Interviewer: What surface of the target does this antibody cover?

Designer: The target is a bacterial pyrimidine/purine nucleoside phosphorylase. The antibody Fv lies across several strands and their adjoining loops, where acidic side chains mix with hydrophobic patches. All the structures and binding effects here come from computation rather than measurement.

Interviewer: The target sequence is MAFPEKLTSVAIKVAANVYFDGAVVSRSVELPDGAKKTLGFMQRGQYEFNTRQAELMDIVSGSVEVMIPGADGPIRAVGGESFHVPADVEFAITVNEPTDYVCSFLPD

The starting antibody, numbered sequentially along each chain, is VH: EVKLVESGGDLVKPGGSLKLSCAASGFTVSKNKMSWVRQTPDKRLEWVATISQDGDQTYYPDSVKGRFTISRDNAKNTLYLQIDSLKSEDTAIYFCARLSLLEDKDYWGQGTSVTVSS VL: DIVMTQSPATLSVTPGDRVSLSCRASQTIYFFVHWYQQKSHESPRLLIKFRSQLESGIPSRFSGSGSGSDFTLSINSVEPEDVGVYYCQNLVRTPRTFGGGTKLEIK

Predicted complex (target, then binder):
């Protein structure tokens, strides 16, 4: 299954979400059905995050290695691949090259 | 060489307050996830606070939430733990630690002793 | 919170014995468990990360195994220097709870 090239009819929050002194930046969007996503970009680096909701991470382009609960070990994702992160966990991500992604927040 | 040195532990009465300090060298506190872990007299280890790598999130267990505050001073490369409304059960050695999923090694300080007694 | 239960509380052994220390989590933590050693008057030292990865500088007589919620730290041939308390720790979610510890001592 391919990513959609476009999201249409979305509300976009004008202010960016800025993390790690600008190394990770995203914009929040809301779809017509109320679903929320962030469209983000990560520079090469190593980051630790916490989740509140479960997340689907769709990698548009780039390369990451991820330490997340539920996998049998570290996983690698490149453009066109995705991974899930459970709610209420810590996870670590190593970004091997500038990486473009879509994060979808999954309902309970 | 990574080094963590805690200070500020003392003997205090229940209901009192202390501010613990952790001076770091060999790395930058403001770019790392940092934690406080305590060891009670019965040798149990309890995580008590974490500040995220980005510094915008803090985490505490329910046993100390609302009473303990982790913070850092980037200019001094120093991590802090403010501990308020102290109870006898808070008696412990308090360790500053760099505990990270991203690191090959953990780093622990030597600890500072807090005793809460009438 | 995830409860980490260690057994036995104390293990008395003779040098050269093969020993196993048990750690059980109250829910699955997959392979997200660390093992620490704490010798008298020292800070804890990481031995095993992520169930089975031996930390740099740790003797090969130490190993970790298990899955899901049941984990084991093994010492193939105990040496006198291995005396101390051993802790497991959950890494799946905050709070990153520790087990109560197993004290290893020489008879």
């Amino acid at each position: 299954m391919a990513f959609p090239e476009k999201l249409t009819s979305v509300a976009i929050k004008v202010a960016a979400n800025v993390y790690f002194d600008g190394a990770v930046v995203s914009r929040s969007v809301e779809l017509p059905d109320g679903a929320k996503k962030t469209l983000g970009f990560m520079q090469r680096g190593q980051y630790e995050f916490n989740t509140r909701q479960a997340e689907l991470m769709d990698i548009v382009s780039g390369s990451v290695e991820v330490m997340i609960p539920g996998a049998d070990g570290p996983i690698r994702a490149v453009g066109g691949e995705s991974f899930h992160v459970p709610a209420d966990v810590e996870f670590a991500i190593t970004v091997n090259e500038p990486t473009d992604y879509v994060c979808s927040f999954l309902p309970d | 060489e990574v080094k963590l040195v805690e200070s500020g532990g003392d003997l205090v009465k229940p209901g009192g307050s202390l501010k613990l300090s952790c001076a770091a060298s060999g790395f930058t506190v403001s770019k790392n996830k940092m934690s406080w872990v305590r060891q009670t007299p019965d040798k149990r280890l309890e995580w008590v606070a974490t500040i995220s790598q980005d510094g915008d999130q803090t985490y505490y267990p329910d046993s100390v939430k609302g009473r303990f505050t982790i913070s850092r001073d980037n200019a001094k490369n120093t991590l802090y733990l403010q501990i308020d409304s102290l109870k006898s059960e808070d008696t412990a050695i308090y360790f500053c630690a760099r505990l990270s999923l991203l690191e090959d090694k953990d780093y622990w300080g030597q600890g500072t002793s807090v005793t809460v007694s009438s | 919170d995830i409860v980490m239960t260690q057994s036995p509380a104390t293990l008395s052994v003779t040098p050269g014995d093969r020993v196993s220390l048990s750690c059980r989590a109250s829910q699955t933590i997959y392979f997200f468990v660390h093992w620490y050693q704490q010798k008298s008057h020292e800070s804890p030292r990481l031995l095993i990360k992520f169930r089975s990865q031996l930390e740099s500088g740790i003797p090969s007589r130490f190993s970790g195994s298990g899955s899901g919620s049941d984990f084991t730290l093994s010492i193939n041939s105990v040496e006198p220097e291995d005396v101390g308390v051993y802790y497991c720790q959950n890494l799946v979610r905050t709070p990153r709870t520790f087990g109560g510890g197993t004290k290893l001592e020489i008879k």

Where do the chains sit?

Designer: VH covers target F20, the Q46 to N50 strand and E90 to A92, with VH K33 forming salt bridges to E48 and E90. VL covers the loop around P69 and also reaches E90.

Interviewer: What comes of Q to R at VH position 53 with F to W at VL position 32?

Designer: The glutamine packs on target F20 and hydrogen-bonds to the Q46 and E48 backbone, while the phenylalanine touches I68 and P69. The modelled interface improves, making this variant the running best. Arginine keeps F20 and pairs with D21. Tryptophan spreads across M67 to G70 and hydrogen-bonds to the A71 backbone. Either charge pairing or broader packing could be responsible.

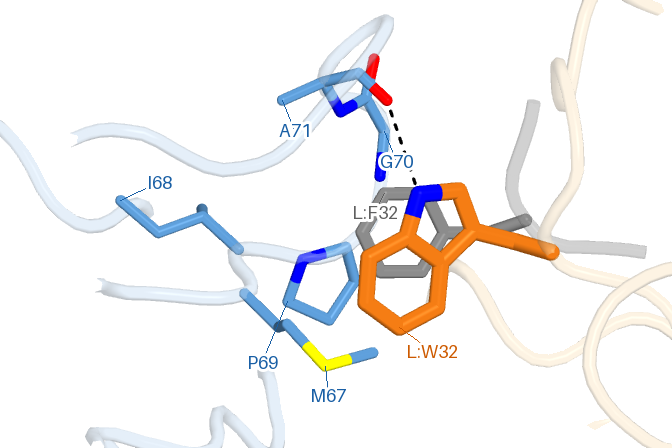
F to W at VL position 32 beside target M67 to A71, with the old side chain gray, the new one orange and target residues blue. The close-ups each come from a single predicted structure, whose polar contacts are dashed; the description keeps to bonds found in a majority of the models.

Interviewer: How about T to L at VL position 94?

Designer: The threonine only grazes target D88. The predicted effect is negative. Leucine gains a backbone hydrogen bond with D88 and packs on E90, but VL Y30 and F31 lose contacts along A71 to G73. That distant loss may outweigh the local gain.

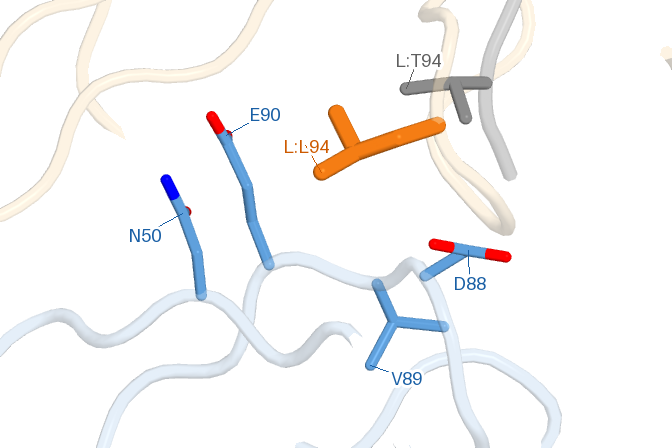
T to L at VL position 94, with target N50, D88, V89 and E90.

Interviewer: And R to V at VH position 53 plus R to Y at VL position 93?

Designer: VH R53 holds target F20 and D21, and VL R93 hydrogen-bonds to the A87 backbone. The pair is predicted to impair binding severely, and no reliable pose emerges. Removing two positive charges near an acidic surface is a plausible cause.

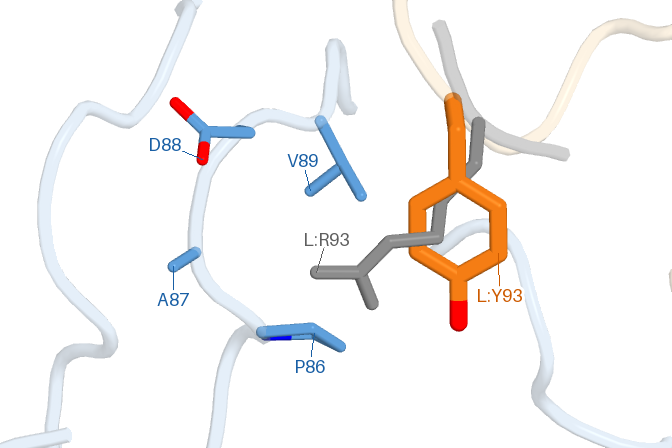
R to Y at VL position 93, with target P86 to V89.

Interviewer: What does Y to S at VL position 30 do?

Designer: The tyrosine rests against target G70, A71 and D72. Predicted binding is essentially unchanged, so the tyrosine stays. Serine hydrogen-bonds to D72, suggesting that a polar contact can stand in for the ring.

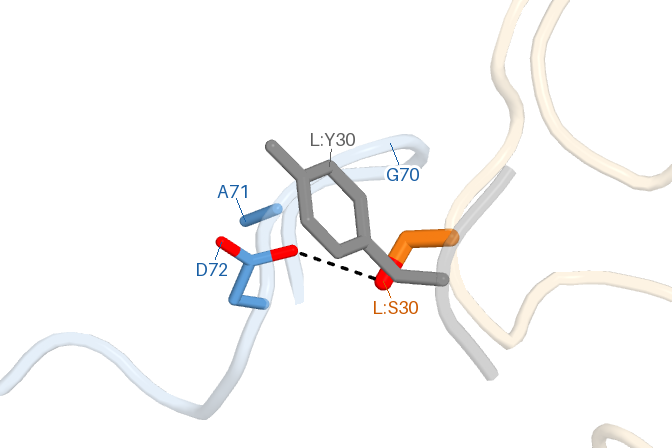
Y to S at VL position 30, with target G70, A71 and D72.

Interviewer: Suppose VH takes L to Y at position 101 and L to K at position 102?

Designer: L101 packs on target E48 and E90 to A92, and its backbone hydrogen-bonds to E48. L102 covers Q46 to E48 and A92. The modelled interface deteriorates sharply, leaving no dependable placement. A bulky ring and a charge may disrupt the close packing these leucines provide.

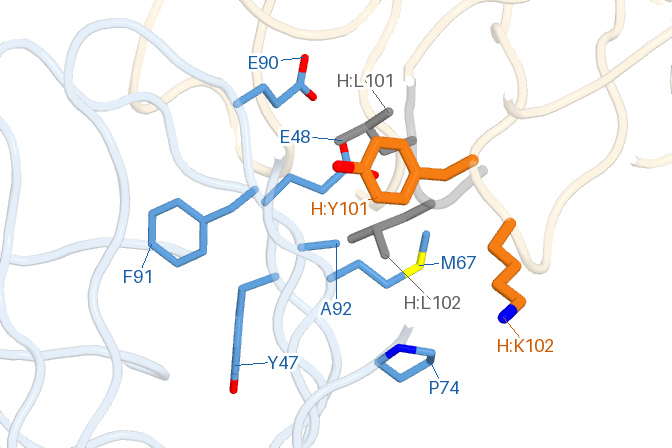
L to Y at VH position 101 and L to K at position 102, with target residues including Y47, E48 and E90 to A92.

Interviewer: What about Y to D at VH position 59 with R to Y at VL position 96?

Designer: The tyrosine lies against target N50 and R52, and the arginine forms a salt bridge with E90. This is predicted to diminish binding. The pose is uncertain, but I suspect the lost packing, the lost charge pair or both.

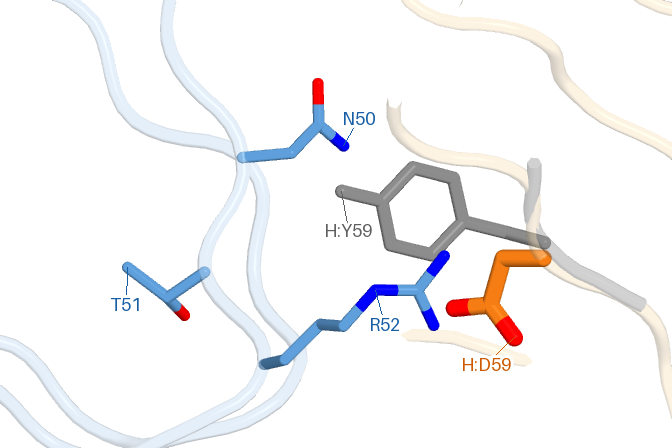
Y to D at VH position 59, laid onto the earlier design's pose, with target N50, T51 and R52.

Interviewer: And S to L at VH position 100 with L to W at VH position 101?

Designer: The serine hydrogen-bonds to target E48, next to the leucine's patch on E48 and E90 to A92. The predicted effect is negative, with no trustworthy pose. Leucine cannot replace the hydroxyl's bond, and tryptophan may crowd the site.

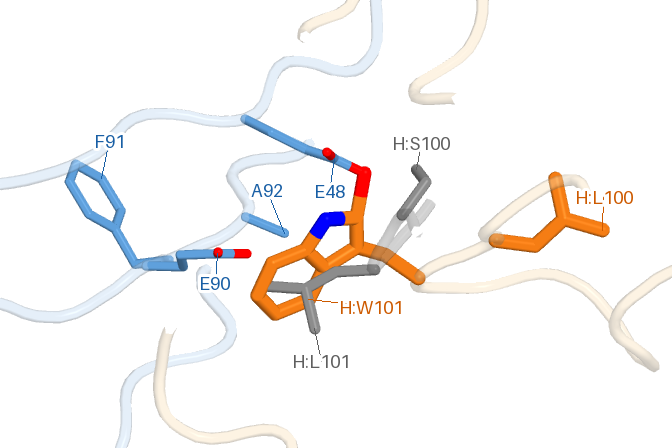
S to L at VH position 100 and L to W at position 101, with target E48 and E90 to A92.

Interviewer: What does L to Y at VH position 101 do alone?

Designer: It replaces that same leucine against target E48 and E90 to A92. The modelled interface deteriorates greatly, again without a credible pose, so this mutation is damaging by itself. The site probably suits a branched aliphatic chain better than a ring. Size alone isn't the explanation, since the tryptophan variant suffers less.

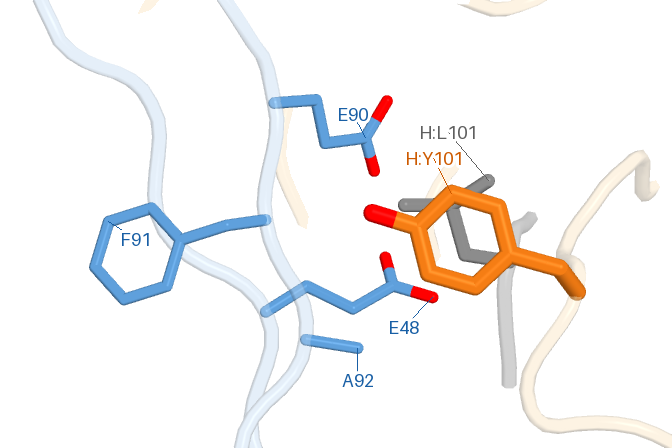
L to Y at VH position 101, with target E48, E90, F91 and A92.

Interviewer: How does G to L at VH position 55 fare with Y to Q at VL position 30?

Designer: The glycine has no steady contact, and the tyrosine touches target G70 to D72. Together the mutations are predicted to boost binding substantially, and both enter the running best. Leucine reaches N17 and Y19, while glutamine keeps the tyrosine's partners. The added hydrophobic packing is the likelier cause, though neither mutation is tested alone.

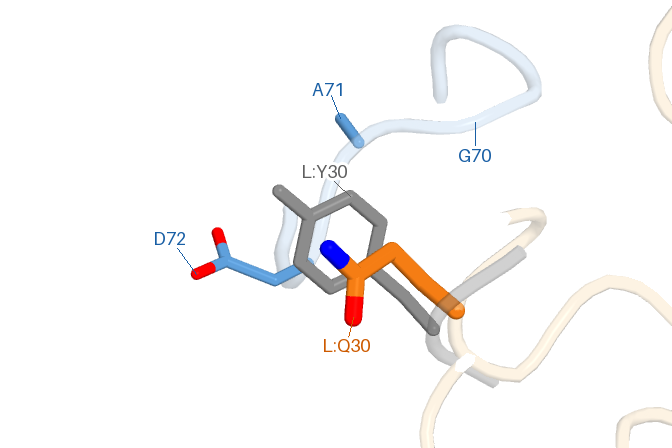
Y to Q at VL position 30, with target G70, A71 and D72.

Interviewer: What about S to D at VH position 100 and R to S at VL position 96?

Designer: The serine bonds to target E48, and the arginine pairs with E90. The variant is predicted to impair binding. Aspartate puts negative charge beside E48, the new serine makes no lasting contact, and VH K33 loses its salt bridge to E48. Both mutations probably worsen the charge match.

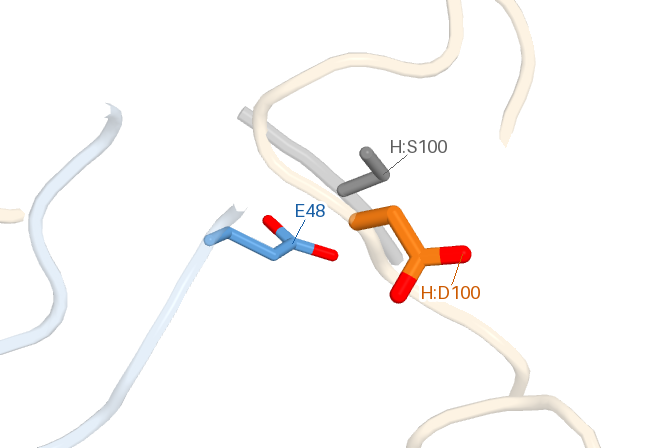
S to D at VH position 100, with target E48.

Interviewer: And V to F at VL position 92?

Designer: The valine packs on target P69 and G70. Here the modelled interface improves, and the running best takes the mutation. Phenylalanine touches the same residues, and VL Q30 trades some packing for hydrogen bonds to the G70 and A71 backbone. A flat ring probably covers proline and glycine more fully.

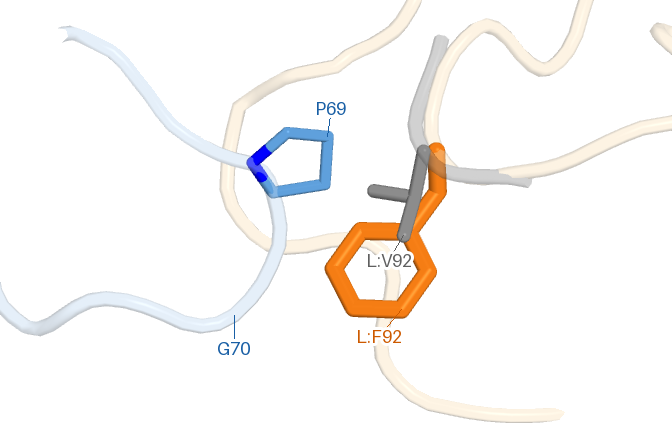
V to F at VL position 92, with target P69 and G70.

Interviewer: Take R to Y at VH position 53 and, in VL, Q to L at position 30, W to M at position 32 and L to W at position 91. What happens?

Designer: R53 contacts target F20 and D21, Q30 bonds to the G70 and A71 backbone, W32 covers M67 to P69, and L91 just brushes P69. The predicted effect is strongly negative, and no pose is convincing. Polar bonds and a broad ring go together, so I can't single out a cause.

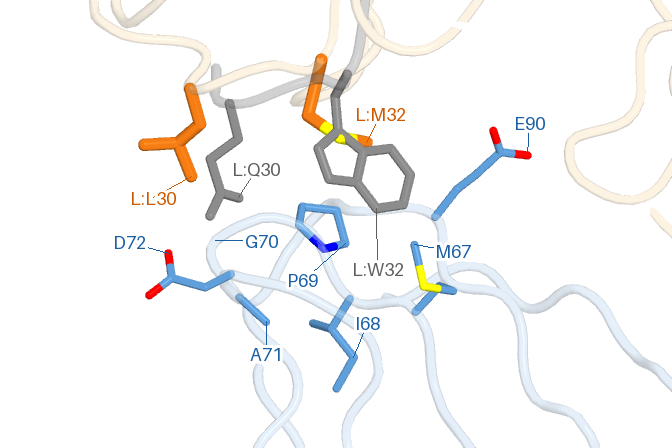
Q to L at VL position 30 and W to M at position 32, with target M67 to D72 and E90.

Interviewer: What of K to R at position 31 and L to F at position 102 in VH, with F to M at position 92 and R to K at position 96 in VL?

Designer: K31 pairs with target D21 and R96 with E90. L102 packs on Q46 to E48, and F92 on P69 and G70. The modelled interface deteriorates markedly. Yet both salt bridges and the packing partners remain, and VH F102 adds A92. Although VL F31 loses M67, the contacts don't explain so large a drop.

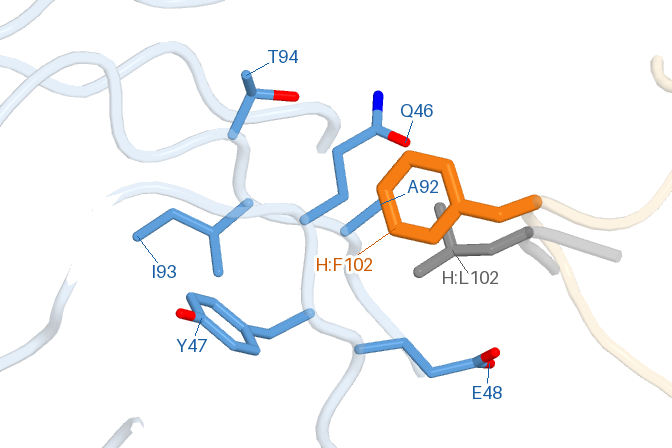
L to F at VH position 102, with target Q46 to E48 and A92 to T94.

Interviewer: How about F to Y at position 31 and L to N at position 91, both in VL?

Designer: The phenylalanine packs on target M67, and the leucine scarcely reaches P69. The predicted effect is about neutral, so the running best stands. Tyrosine only skims M67 and asparagine only skims P69, suggesting some tolerance for polar groups here.

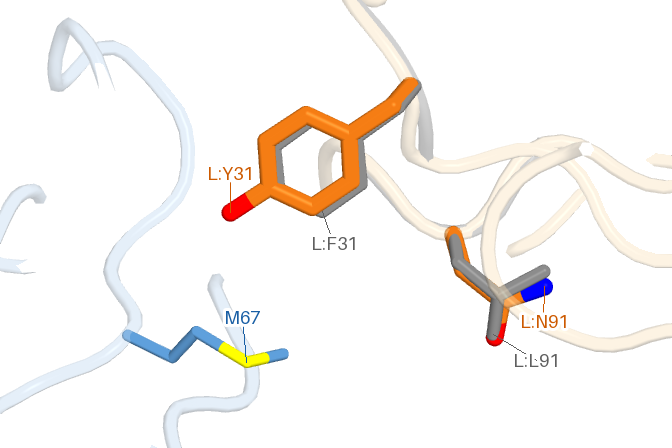
F to Y at VL position 31 and L to N at position 91, with target M67.

Interviewer: And S to D at position 52 and D to G at position 56 in VH, with R to K at position 93 and T to L at position 94 in VL?

Designer: Neither VH residue has a steady contact. R93 grazes target D88 and V89, and T94 now packs on D88 and shares a backbone hydrogen bond with it. The combination is predicted to improve binding and is kept. Aspartate hydrogen-bonds to N50, glycine has no stable partner, and the VL contacts stay the same. VH L102 gains A92 and a backbone bond to E48, while VH R53 loses its D21 salt bridge. The new bonds may help, but no mutation earns sole credit. VL L94 is unfavorable alone in an earlier background, so it may simply be carried along.

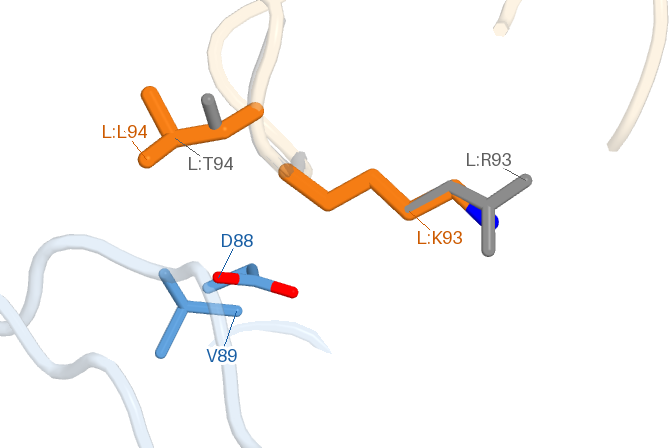
R to K at VL position 93 and T to L at position 94, with target D88 and V89.

Interviewer: Which design is best overall?

Designer: That one, with a confidently modelled interface and much better predicted binding than the start. Its sequence is VH: EVKLVESGGDLVKPGGSLKLSCAASGFTVSKNKMSWVRQTPDKRLEWVATIDRDLGQTYYPDSVKGRFTISRDNAKNTLYLQIDSLKSEDTAIYFCARLSLLEDKDYWGQGTSVTVSS VL: DIVMTQSPATLSVTPGDRVSLSCRASQTIQFWVHWYQQKSHESPRLLIKFRSQLESGIPSRFSGSGSGSDFTLSINSVEPEDVGVYYCQNLFKLPRTFGGGTKLEIK

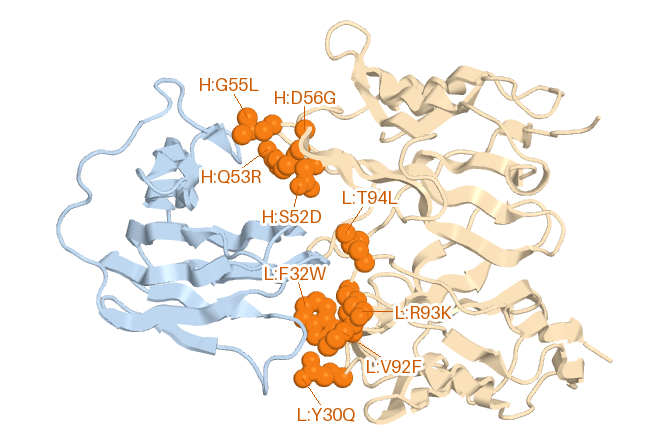
The whole final complex, with the target pale blue, the binder pale orange and side chains that differ from the start as orange spheres.

Interviewer: So what does this target want from a binder?

Designer: The predictions favor positive charge facing its acidic residues: VH K33 at E48 and E90, VL R96 at E90, and VH K31 at D21. They favor a small hydrogen-bonding residue at VH 100, leucines at VH 101 and 102 against the strands, and probably leucine at VH 55 on N17 and Y19. VH R53 covers F20, while VH D52 and Y59 meet N50. The M67 to G70 stretch suits aromatic VL W32 and F92, with polar VL Q30 alongside.

They disfavor rings at VH 101 and combinations that strip arginines or put an acid beside E48. Even conservative swaps can fare poorly together, and much of this evidence comes from grouped mutations, so most single-position preferences remain tentative.